# Reshaping a nanobody against a molybdopterin synthase subunit

The target is the molybdopterin synthase sulfur carrier subunit from unclassified Candidatus Bathyarchaeota.

Target sequence: MKTKARYFAAVREITGKQEETFEVPDKTTVKDLLLILSDKYGQSLRDYIFISGAEEPVSHLNFLLDGNNVSLMNGMKTALYEGCTFAIIPPVGGGSAE

Starting nanobody, numbered sequentially along the chain: QVQLVESGGGPVEAGGSLRLSCAASGRTSRISLMAWFRQAPGKEREFLSVLYRAIGMTSIADSVKGRFTMSRDPAKITVYLQMNGLKPEDTAVYYCAANTSRTGDISPDSDYFDDWGQGTQVTVSS

Here is the predicted structure of the unmutated complex.
């Protein structure tokens, strides 16, 4: 299935992209996608997203699926779907976010 | 760089089975995707299956779904393609490929694979 990720603030700086398309297996979850992204972009992204030594994301990041916070869905186990847009929303650090 | 070596090809009768192997060496920690492709004479390369290493999941092309299965050895950088119910139209060179690049999309498209094996011939007789 095809999905899109959108990157903001520090995540945009780490990836060097505003957005990216992924073709991923059916039943891929939000956690699976975060692991795929961390594998692609390496330690810089992994250290930004996950609690040190864990596969659990840090609490100050928000993850949206078509604008809906996944914390109100099934959290990290929320399944992606065809054509969805996934966003990683860091806290606004002043200056560059809109 | 990653070096990929395919094995397990050869002649087989229609309806038969083969198991292909692909062993990776070199900078294998950077492999994001491993995939199987095939190319029949005079045709373009055809995607067969892909492994997403970060999550241990696989996808398989609809054209071979139900007949071909991709798997891996979790203790080694080795992937397998189990091919059942082989037909003469499955005759091709079968390639293993790997994607280690940060610059492209994550996709099973052949353009996104940086490293390729030399291929192994599968010949299915009727």
């Amino acid at each position: 299935m095809k999905t899109k990720a959108r990157y903001f603030a520090a995540v945009r700086e780490i990836t060097g992209k505003q957005e990216e398309t992924f073709e991923v297996p059916d039943k891929t979850t939000v956690k699976d996608l975060l692991l795929i992204l961390s594998d692609k972009y390496g330690q810089s992204l992994r250290d930004y997203i996950f609690i040190s030594g864990a596969e659990e994301p840090v609490s100050h990041l928000n993850f949206l699926l078509d604008g809906n916070n996944v914390s109100l869905m099934n959290g990290m186990k929320t399944a992606l779907y065809e054509g969805c847009t996934f966003a990683i929303i860091p806290p606004v650090g002043g200056g560059s976010a809109e | 760089q990653v070096q990929l070596v395919e094995s397990g090809g050869g002649p087989v009768e229609a309806g038969g089975s083969l198991r292909l192997s692909c062993a990776a060496s070199g900078r294998t920690s950077r492999i994001s995707l491993m995939a199987w492709f095939r190319q029949a004479p005079g045709k373009e390369r055809e995607f067969l299956s892909v492994l997403y290493r970060a999550i241990g999941m696989t996808s398989i092309a609809d054209s071979v779904k139900g007949r071909f299965t991709m798997s891996r050895d979790p203790a080694k950088i080795t992937v397998y393609l189990q091919m059942n119910g082989l037909k003469p139209e499955d005759t091709a060179v079968y390639y293993c490929a790997a994607n280690t690049s940060r610059t492209g999309d994550i996709s099973p498209d052949s353009d996104y694979f940086d490293d390729w094996g030399q291929g192994t011939q599968v010949t299915v007789s009727s």

All structures and binding effects described here are computed, and none has been measured.

## 1. Arg102Pro

Arg102, in the nanobody's CDR3 loop, rests against target Tyr41. Would the Arg102Pro variant outcompete the starting design?

Prediction: No, it would plausibly lose.

The variant cannot be placed reliably on the target. Proline's compact, rigid ring is probably a poor replacement for arginine's long, flexible side chain. The starting sequence remains the working design.

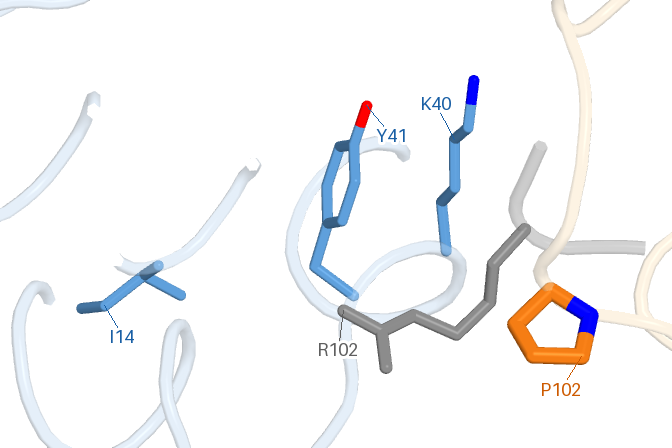
Arg102Pro near target Ile14, Lys40 and Tyr41, with the old side chain gray, the new one orange and target residues blue. The close-ups each come from a single predicted structure, whose polar contacts are dashed; only those that persist from model to model count as bonds in the text.

## 2. Tyr52Gly

In CDR2, Tyr52 lies across target Glu23, Val24 and Pro25 and hydrogen-bonds to that glutamate's backbone. What's the call on Tyr52Gly: keep, cut or indifferent?

Prediction: Cut; computed binding is far worse.

No dependable binding arrangement emerges. Glycine has no side chain, so the likely cause is losing both the aromatic surface and the hydroxyl group.

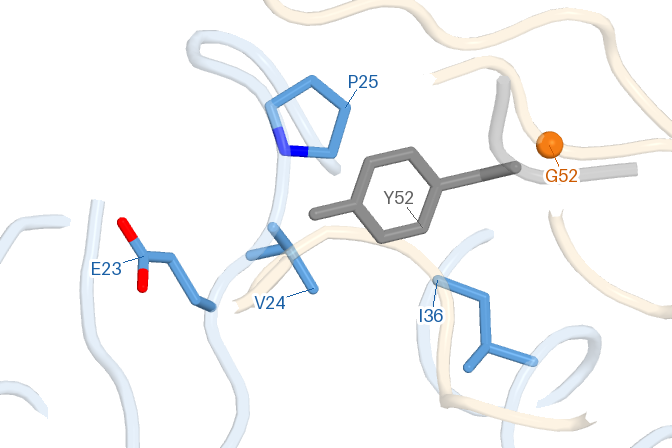
Tyr52Gly laid onto the earlier design's pose, beside target Glu23, Val24, Pro25 and Ile36.

## 3. Tyr112Glu

Tyr112 in CDR3 makes no lasting contact with the target. Is Tyr112Glu a good or bad idea for binding?

Prediction: Good idea; expected affinity rises.

Glutamate makes no lasting contact either, so the contacts leave the gain unexplained. Tyr112Glu joins the working design.

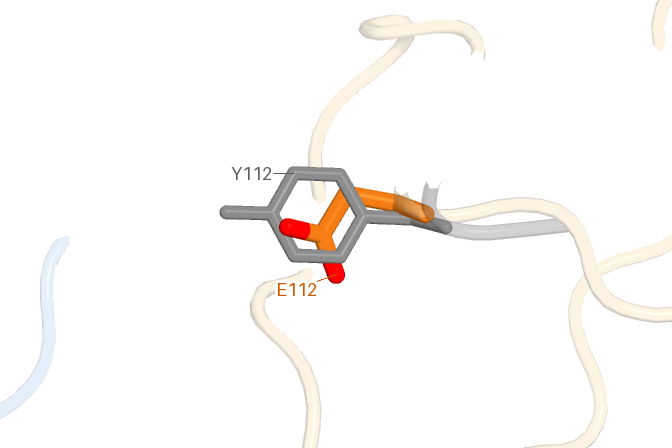
Tyr112Glu, with no target residue near enough to draw.

## 4. Asp105Gly

Asp105 in CDR3 only grazes target Thr21 and Lys40. Would Asp105Gly beat the working design?

Prediction: No, it would plausibly lose by a wide margin.

The variant's position on the target becomes uncertain. Such light contacts hardly account for the loss; aspartate may instead help the loop hold its shape.

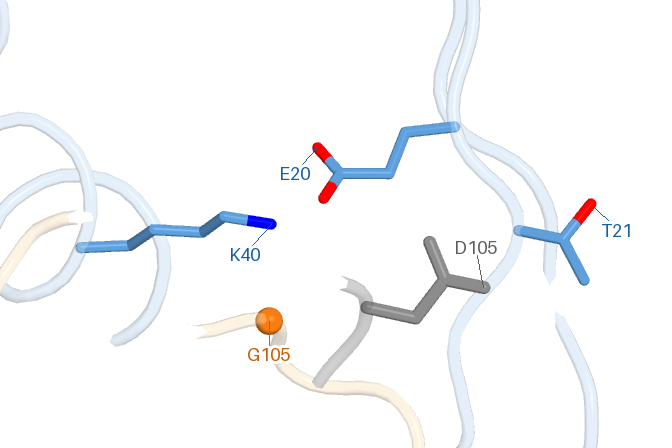
Asp105Gly beside target Glu20, Thr21 and Lys40.

## 5. Met57Leu/Asp105Gln

Met57 in CDR2 leans on target Pro25, while the nanobody's Asp105 brushes target Thr21 and Lys40. Keep, cut or indifferent for Met57Leu/Asp105Gln?

Prediction: Cut; modelled binding worsens sharply.

There is no trustworthy complex to inspect. Branched leucine may fit poorly, or CDR3 may miss its aspartate, but the two effects cannot be separated here.

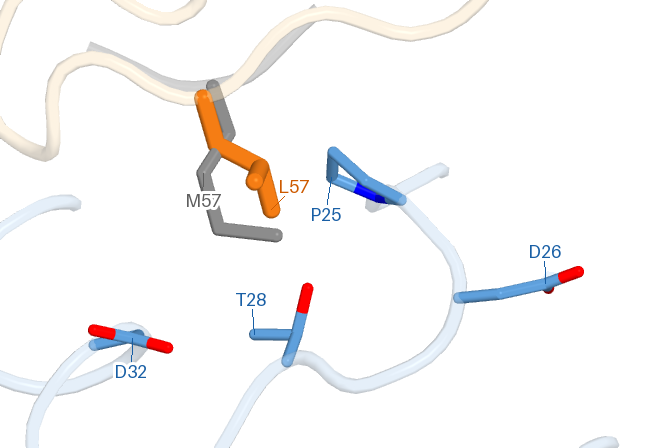
Met57Leu near target Pro25, Asp26, Thr28 and Asp32.

## 6. Gly104Lys

The backbone of Gly104 in CDR3 hydrogen-bonds to target Lys40. Gly104Lys: good idea or bad?

Prediction: Good idea; predicted affinity rises substantially.

Lysine preserves that bond. Nanobody Arg102 gains two hydrogen bonds, one through its own backbone to target Lys17 and one to the backbone of target Tyr41, while nanobody Ser32 loses its bond to target Asp39. Replacing flexible glycine may steady the loop in a useful shape. Gly104Lys is carried forward.

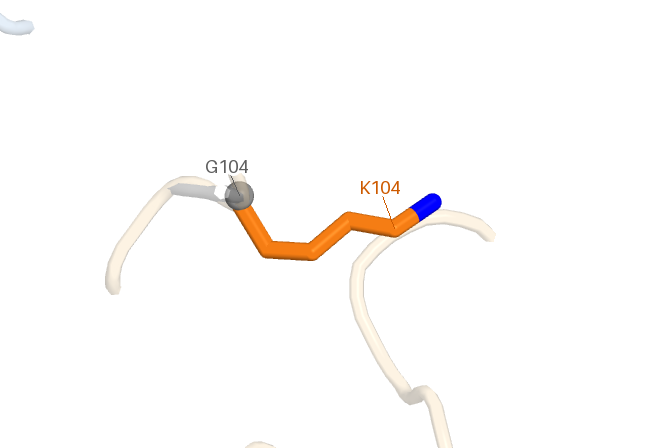
Gly104Lys, with no target residue close enough to appear.

## 7. Met57Arg/Thr103Glu

Nanobody Met57 sits against target Pro25, and Thr103 in CDR3 has no consistent partner. Would Met57Arg/Thr103Glu outcompete the working design?

Prediction: Yes, plausibly it would.

The new Arg57 still touches target Pro25 and adds a salt bridge to target Asp32, while the new Glu103 just reaches target Lys17. Both put opposite charges near each other, which probably helps, though neither can take sole credit. Both enter the working design.

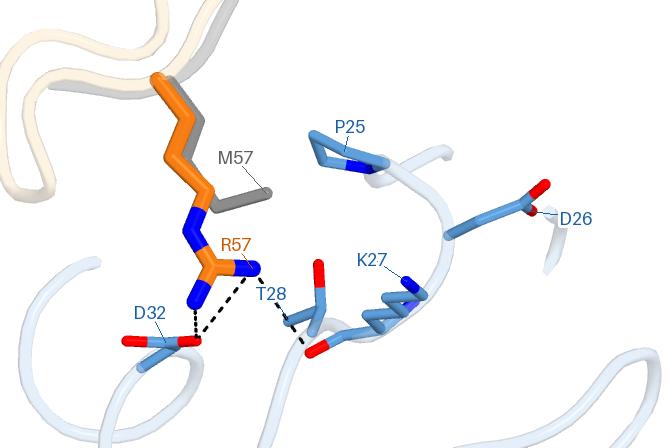
Met57Arg with target residues including Pro25 and Asp32.

## 8. Arg102Tyr

Nanobody Arg102 now hydrogen-bonds through its backbone to target Lys17 and Lys40. It also bonds to the backbones of target Lys40 and Tyr41 and rests against the latter. Is Arg102Tyr one to keep, cut or shrug at?

Prediction: Cut; computed binding weakens.

Tyrosine retains the bonds made by its own backbone and lies against target Lys40 and Tyr41, but no longer bonds to their backbones. Arginine's hydrogen-bond donors probably suit this helix end better. Target Glu23 also loses its bond to nanobody Ser107 and ends up near the like-charged Asp109 of CDR3.

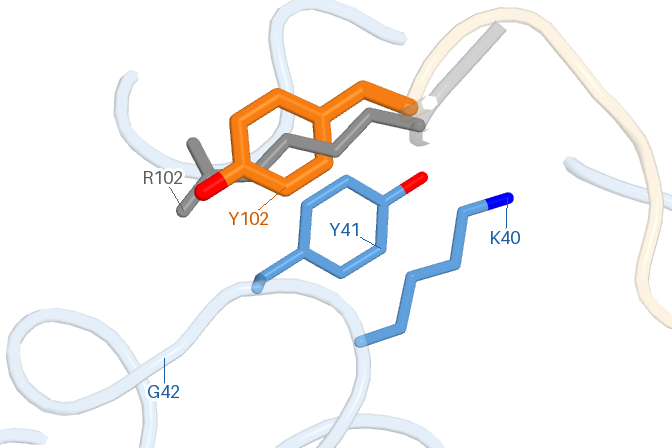
Arg102Tyr beside target Lys40, Tyr41 and Gly42.

## 9. Arg102Tyr/Ser107Asp

In CDR3, Arg102 engages target Lys17, Lys40 and Tyr41, and Ser107 hydrogen-bonds to target Glu23. Is Arg102Tyr/Ser107Asp a good or bad idea?

Prediction: Bad idea; expected binding drops steeply.

The variant finds no convincing placement. It fares worse than Arg102Tyr alone, suggesting that aspartate adds a penalty, perhaps through repulsion from target Glu23.

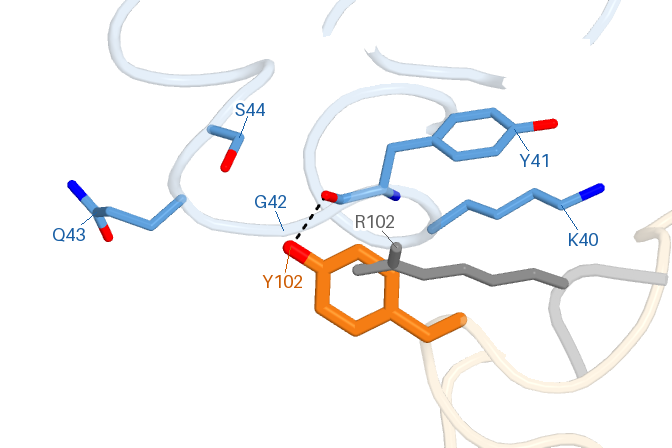
Arg102Tyr from the double variant, near target Lys40 through Ser44.

## 10. Ile55Lys

Ile55 in CDR2 nestles against Asp32, Leu35 and Ile36 on the target's helix. Would Ile55Lys win against the working design?

Prediction: No, it would plausibly fall far behind.

The modelled complex becomes unreliable. Although target Asp32 offers an opposite charge, the rest of this patch is hydrophobic, and burying lysine there is probably costly.

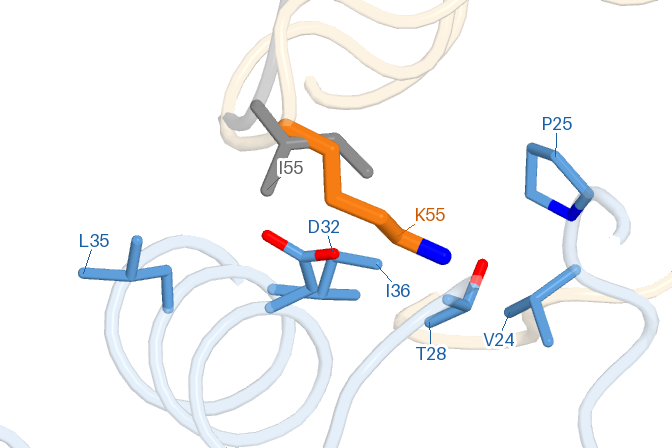
Ile55Lys laid onto the earlier design's pose, with target residues including Asp32, Leu35 and Ile36.

## 11. Ile106Glu

Ile106 in CDR3 tucks against target Phe22, Ile36 and Lys40 and shares a backbone-to-backbone hydrogen bond with target Glu23. What's the verdict on Ile106Glu: keep, cut or indifferent?

Prediction: Cut; modelled binding is much weaker.

Glutamate holds no stable contact, and the nanobody shifts. Its Ser32, Phe47 and Tyr52 pick up contacts, but its Ile55 leaves target Leu35 and its Arg102 loses backbone bonds to target Lys17 and Lys40. The likely cause is swapping a hydrophobic anchor for a charge that prefers water.

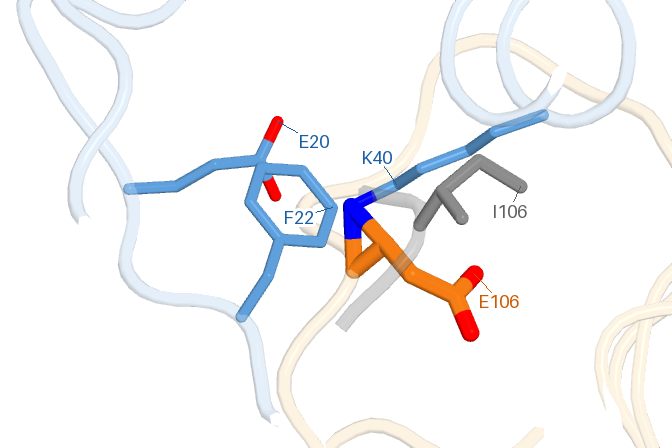
Ile106Glu near target Glu20, Phe22 and Lys40, with the old binder laid onto the new pose.

## 12. Arg57Leu

Nanobody Arg57 touches target Pro25 and forms a salt bridge with target Asp32. Good idea or bad to make Arg57Leu?

Prediction: Bad idea; predicted binding drops.

Leucine keeps neither contact. Nanobody Tyr52 also stops resting on target Glu23, and nanobody Arg102 loses its bond to the backbone of target Lys40. Arginine's reach and positive charge both appear useful at position 57.

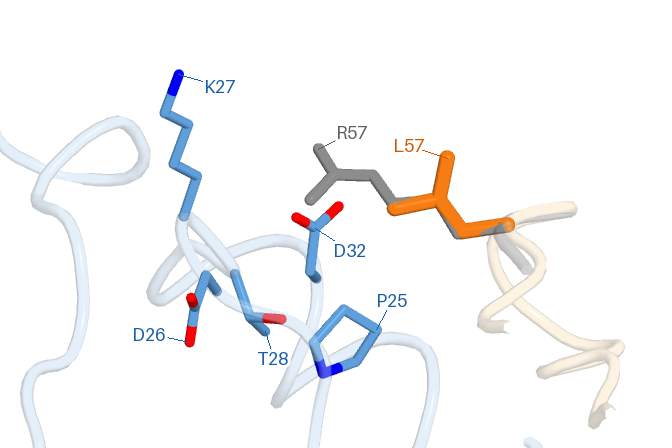
Arg57Leu with target residues including Pro25 and Asp32.

## 13. Ser32Phe

Ser32 in CDR1 now only skims target Asp39 and Lys40. Would Ser32Phe outcompete the working design?

Prediction: No, it would plausibly lose heavily.

Phenylalanine presses against both residues, and nanobody Ala54 reaches target Leu35. However, target Glu23 loses its packing with nanobody Tyr52 and its bond to nanobody Ser107, and nanobody Arg102 releases the backbone of target Lys40. The bulky ring may nudge the rest of the interface out of alignment.

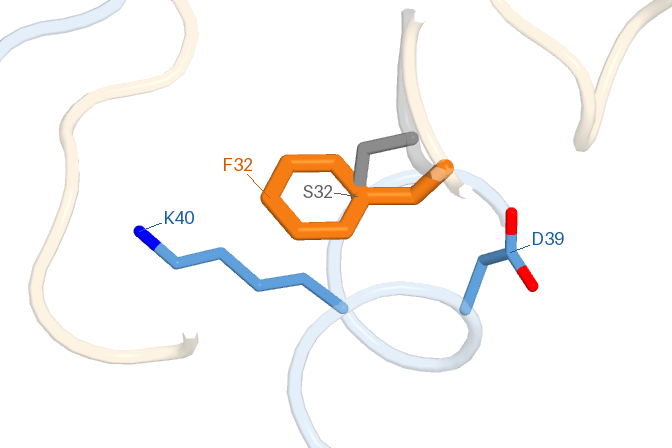
Ser32Phe beside target Asp39 and Lys40.

## 14. Lys104Gln/Asp105Ser

In CDR3, Lys104 bonds through its backbone to target Lys40. Its neighbor Asp105 hydrogen-bonds to target Thr21, close to the like-charged target Glu20. Keep, cut or indifferent for Lys104Gln/Asp105Ser?

Prediction: Cut; expected binding worsens.

Glutamine maintains the backbone bond, but serine makes only glancing contact with target Thr21 and Lys40. The lost hydrogen bond may outweigh any relief from charge repulsion, though either substitution could contribute.

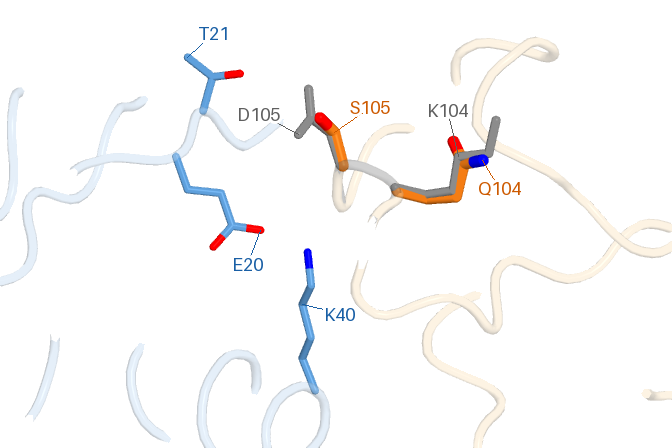
Lys104Gln/Asp105Ser near target Glu20, Thr21 and Lys40.

## 15. Arg53Tyr

Arg53 in CDR2 forms a salt bridge with target Asp39. Is Arg53Tyr good or bad for binding?

Prediction: Neither, really; computed binding holds about steady.

Tyrosine has no persistent target contact, so the salt bridge seems to add little, perhaps because water competes for both charges. The working design keeps arginine.

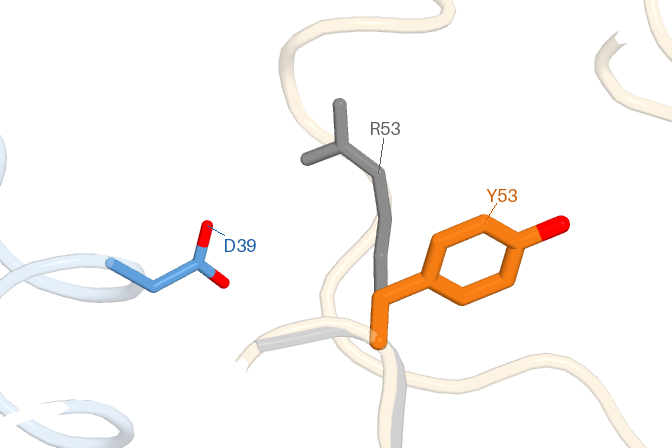
Arg53Tyr beside target Asp39.

## 16. Arg53Lys/Ala54Asp

In CDR2, Arg53 pairs with target Asp39, and Ala54 fits against target Ile36 and Asp39. Would Arg53Lys/Ala54Asp overtake the working design?

Prediction: No, it would plausibly trail far behind.

No credible docking results. Since position 53 tolerates tyrosine, suspicion falls on the new aspartate, which would face a hydrophobic residue and another negative charge. Ala54Asp is not tested alone, so this remains an inference.

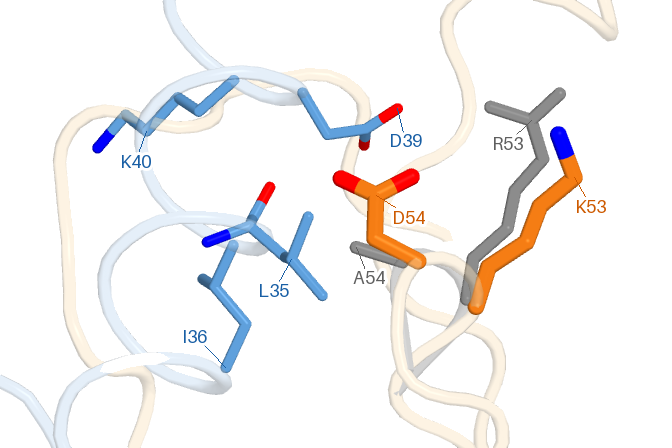
Arg53Lys/Ala54Asp laid onto the earlier design's pose, near target Leu35, Ile36, Asp39 and Lys40.

## 17. Asp105Gly

Unlike when variant 4 was made, nanobody Asp105 now hydrogen-bonds to target Thr21, with target Glu20 nearby. What's the call on Asp105Gly in this setting?

Prediction: Cut; modelled binding is again far worse.

Glycine only brushes target Glu20 and Lys40, and nanobody Ser107 loses its bond to target Glu23. A large loss in both settings suggests that aspartate supports the loop's shape as well as making its own contact.

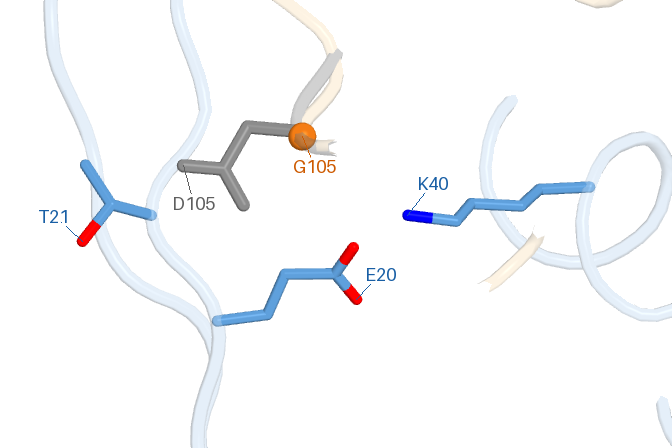
Asp105Gly with target Glu20, Thr21 and Lys40.

## 18. Arg102Trp

Nanobody Arg102 holds a hydrogen-bond network with target Lys17, Lys40 and Tyr41. Arg102Trp: good idea or bad?

Prediction: Bad idea; predicted binding falls sharply.

Tryptophan touches and hydrogen-bonds to target Asp39 and Lys40, but the links to target Lys17 and Tyr41 disappear. Nanobody Ala54 leaves target Ile36, and target Glu23 again loses nanobody Ser107 while drawing close to nanobody Asp109. A large ring apparently cannot reproduce arginine's bonding geometry.

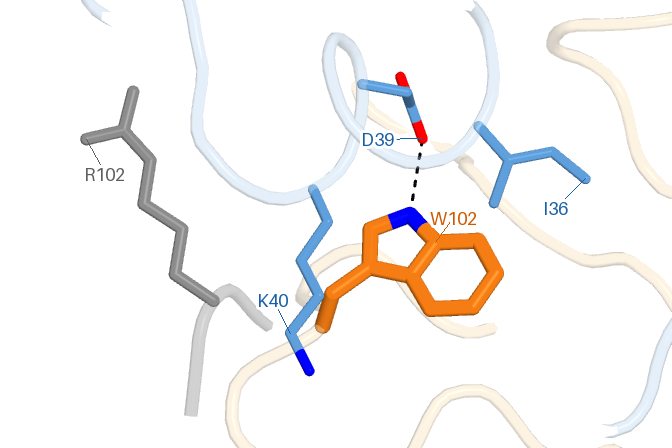
Arg102Trp near target Ile36, Asp39 and Lys40, with the old binder laid onto the new pose.

## The final design

The best design is variant 7, which carries Met57Arg/Thr103Glu/Gly104Lys/Tyr112Glu. It is predicted to bind far better than the starting nanobody, and its interface is modelled with confidence.

Final sequence: QVQLVESGGGPVEAGGSLRLSCAASGRTSRISLMAWFRQAPGKEREFLSVLYRAIGRTSIADSVKGRFTMSRDPAKITVYLQMNGLKPEDTAVYYCAANTSREKDISPDSDEFDDWGQGTQVTVSS

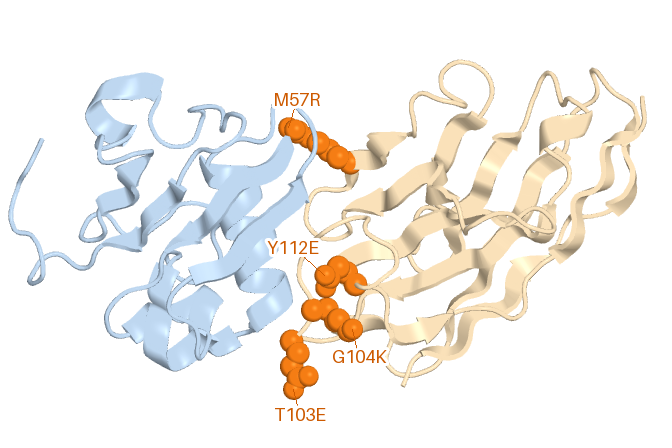
The whole final complex, with the target pale blue, the binder pale orange and side chains that differ from the start as orange spheres.

## What this target wants from a binder

The predictions favor a hydrophobic center spanning the target's strand and helix. Nanobody Tyr52 supplies an aromatic ring and a hydrogen bond along target Glu23 to Pro25, while nanobody Ile55 and Ile106 cover target Phe22, Leu35 and Ile36.

Around that center, they favor arginine at binder position 57 to reach target Asp32, and at 102 to bond to the backbones of target Lys40 and Tyr41. CDR3 does best with lysine rather than glycine at 104, aspartate at 105 and a small hydrogen-bond donor, serine, at 107. The binder's Glu112 helps without a lasting contact, its Glu103 is untested alone, and its Arg53 salt bridge looks dispensable.

On the binder, the predictions argue against charges at 55 and 106, bulk at 32, rings at 102, leucine at 57, glycine at 52 or 105, and probably acidic side chains at 54 and 107, which face the target's own negative charges.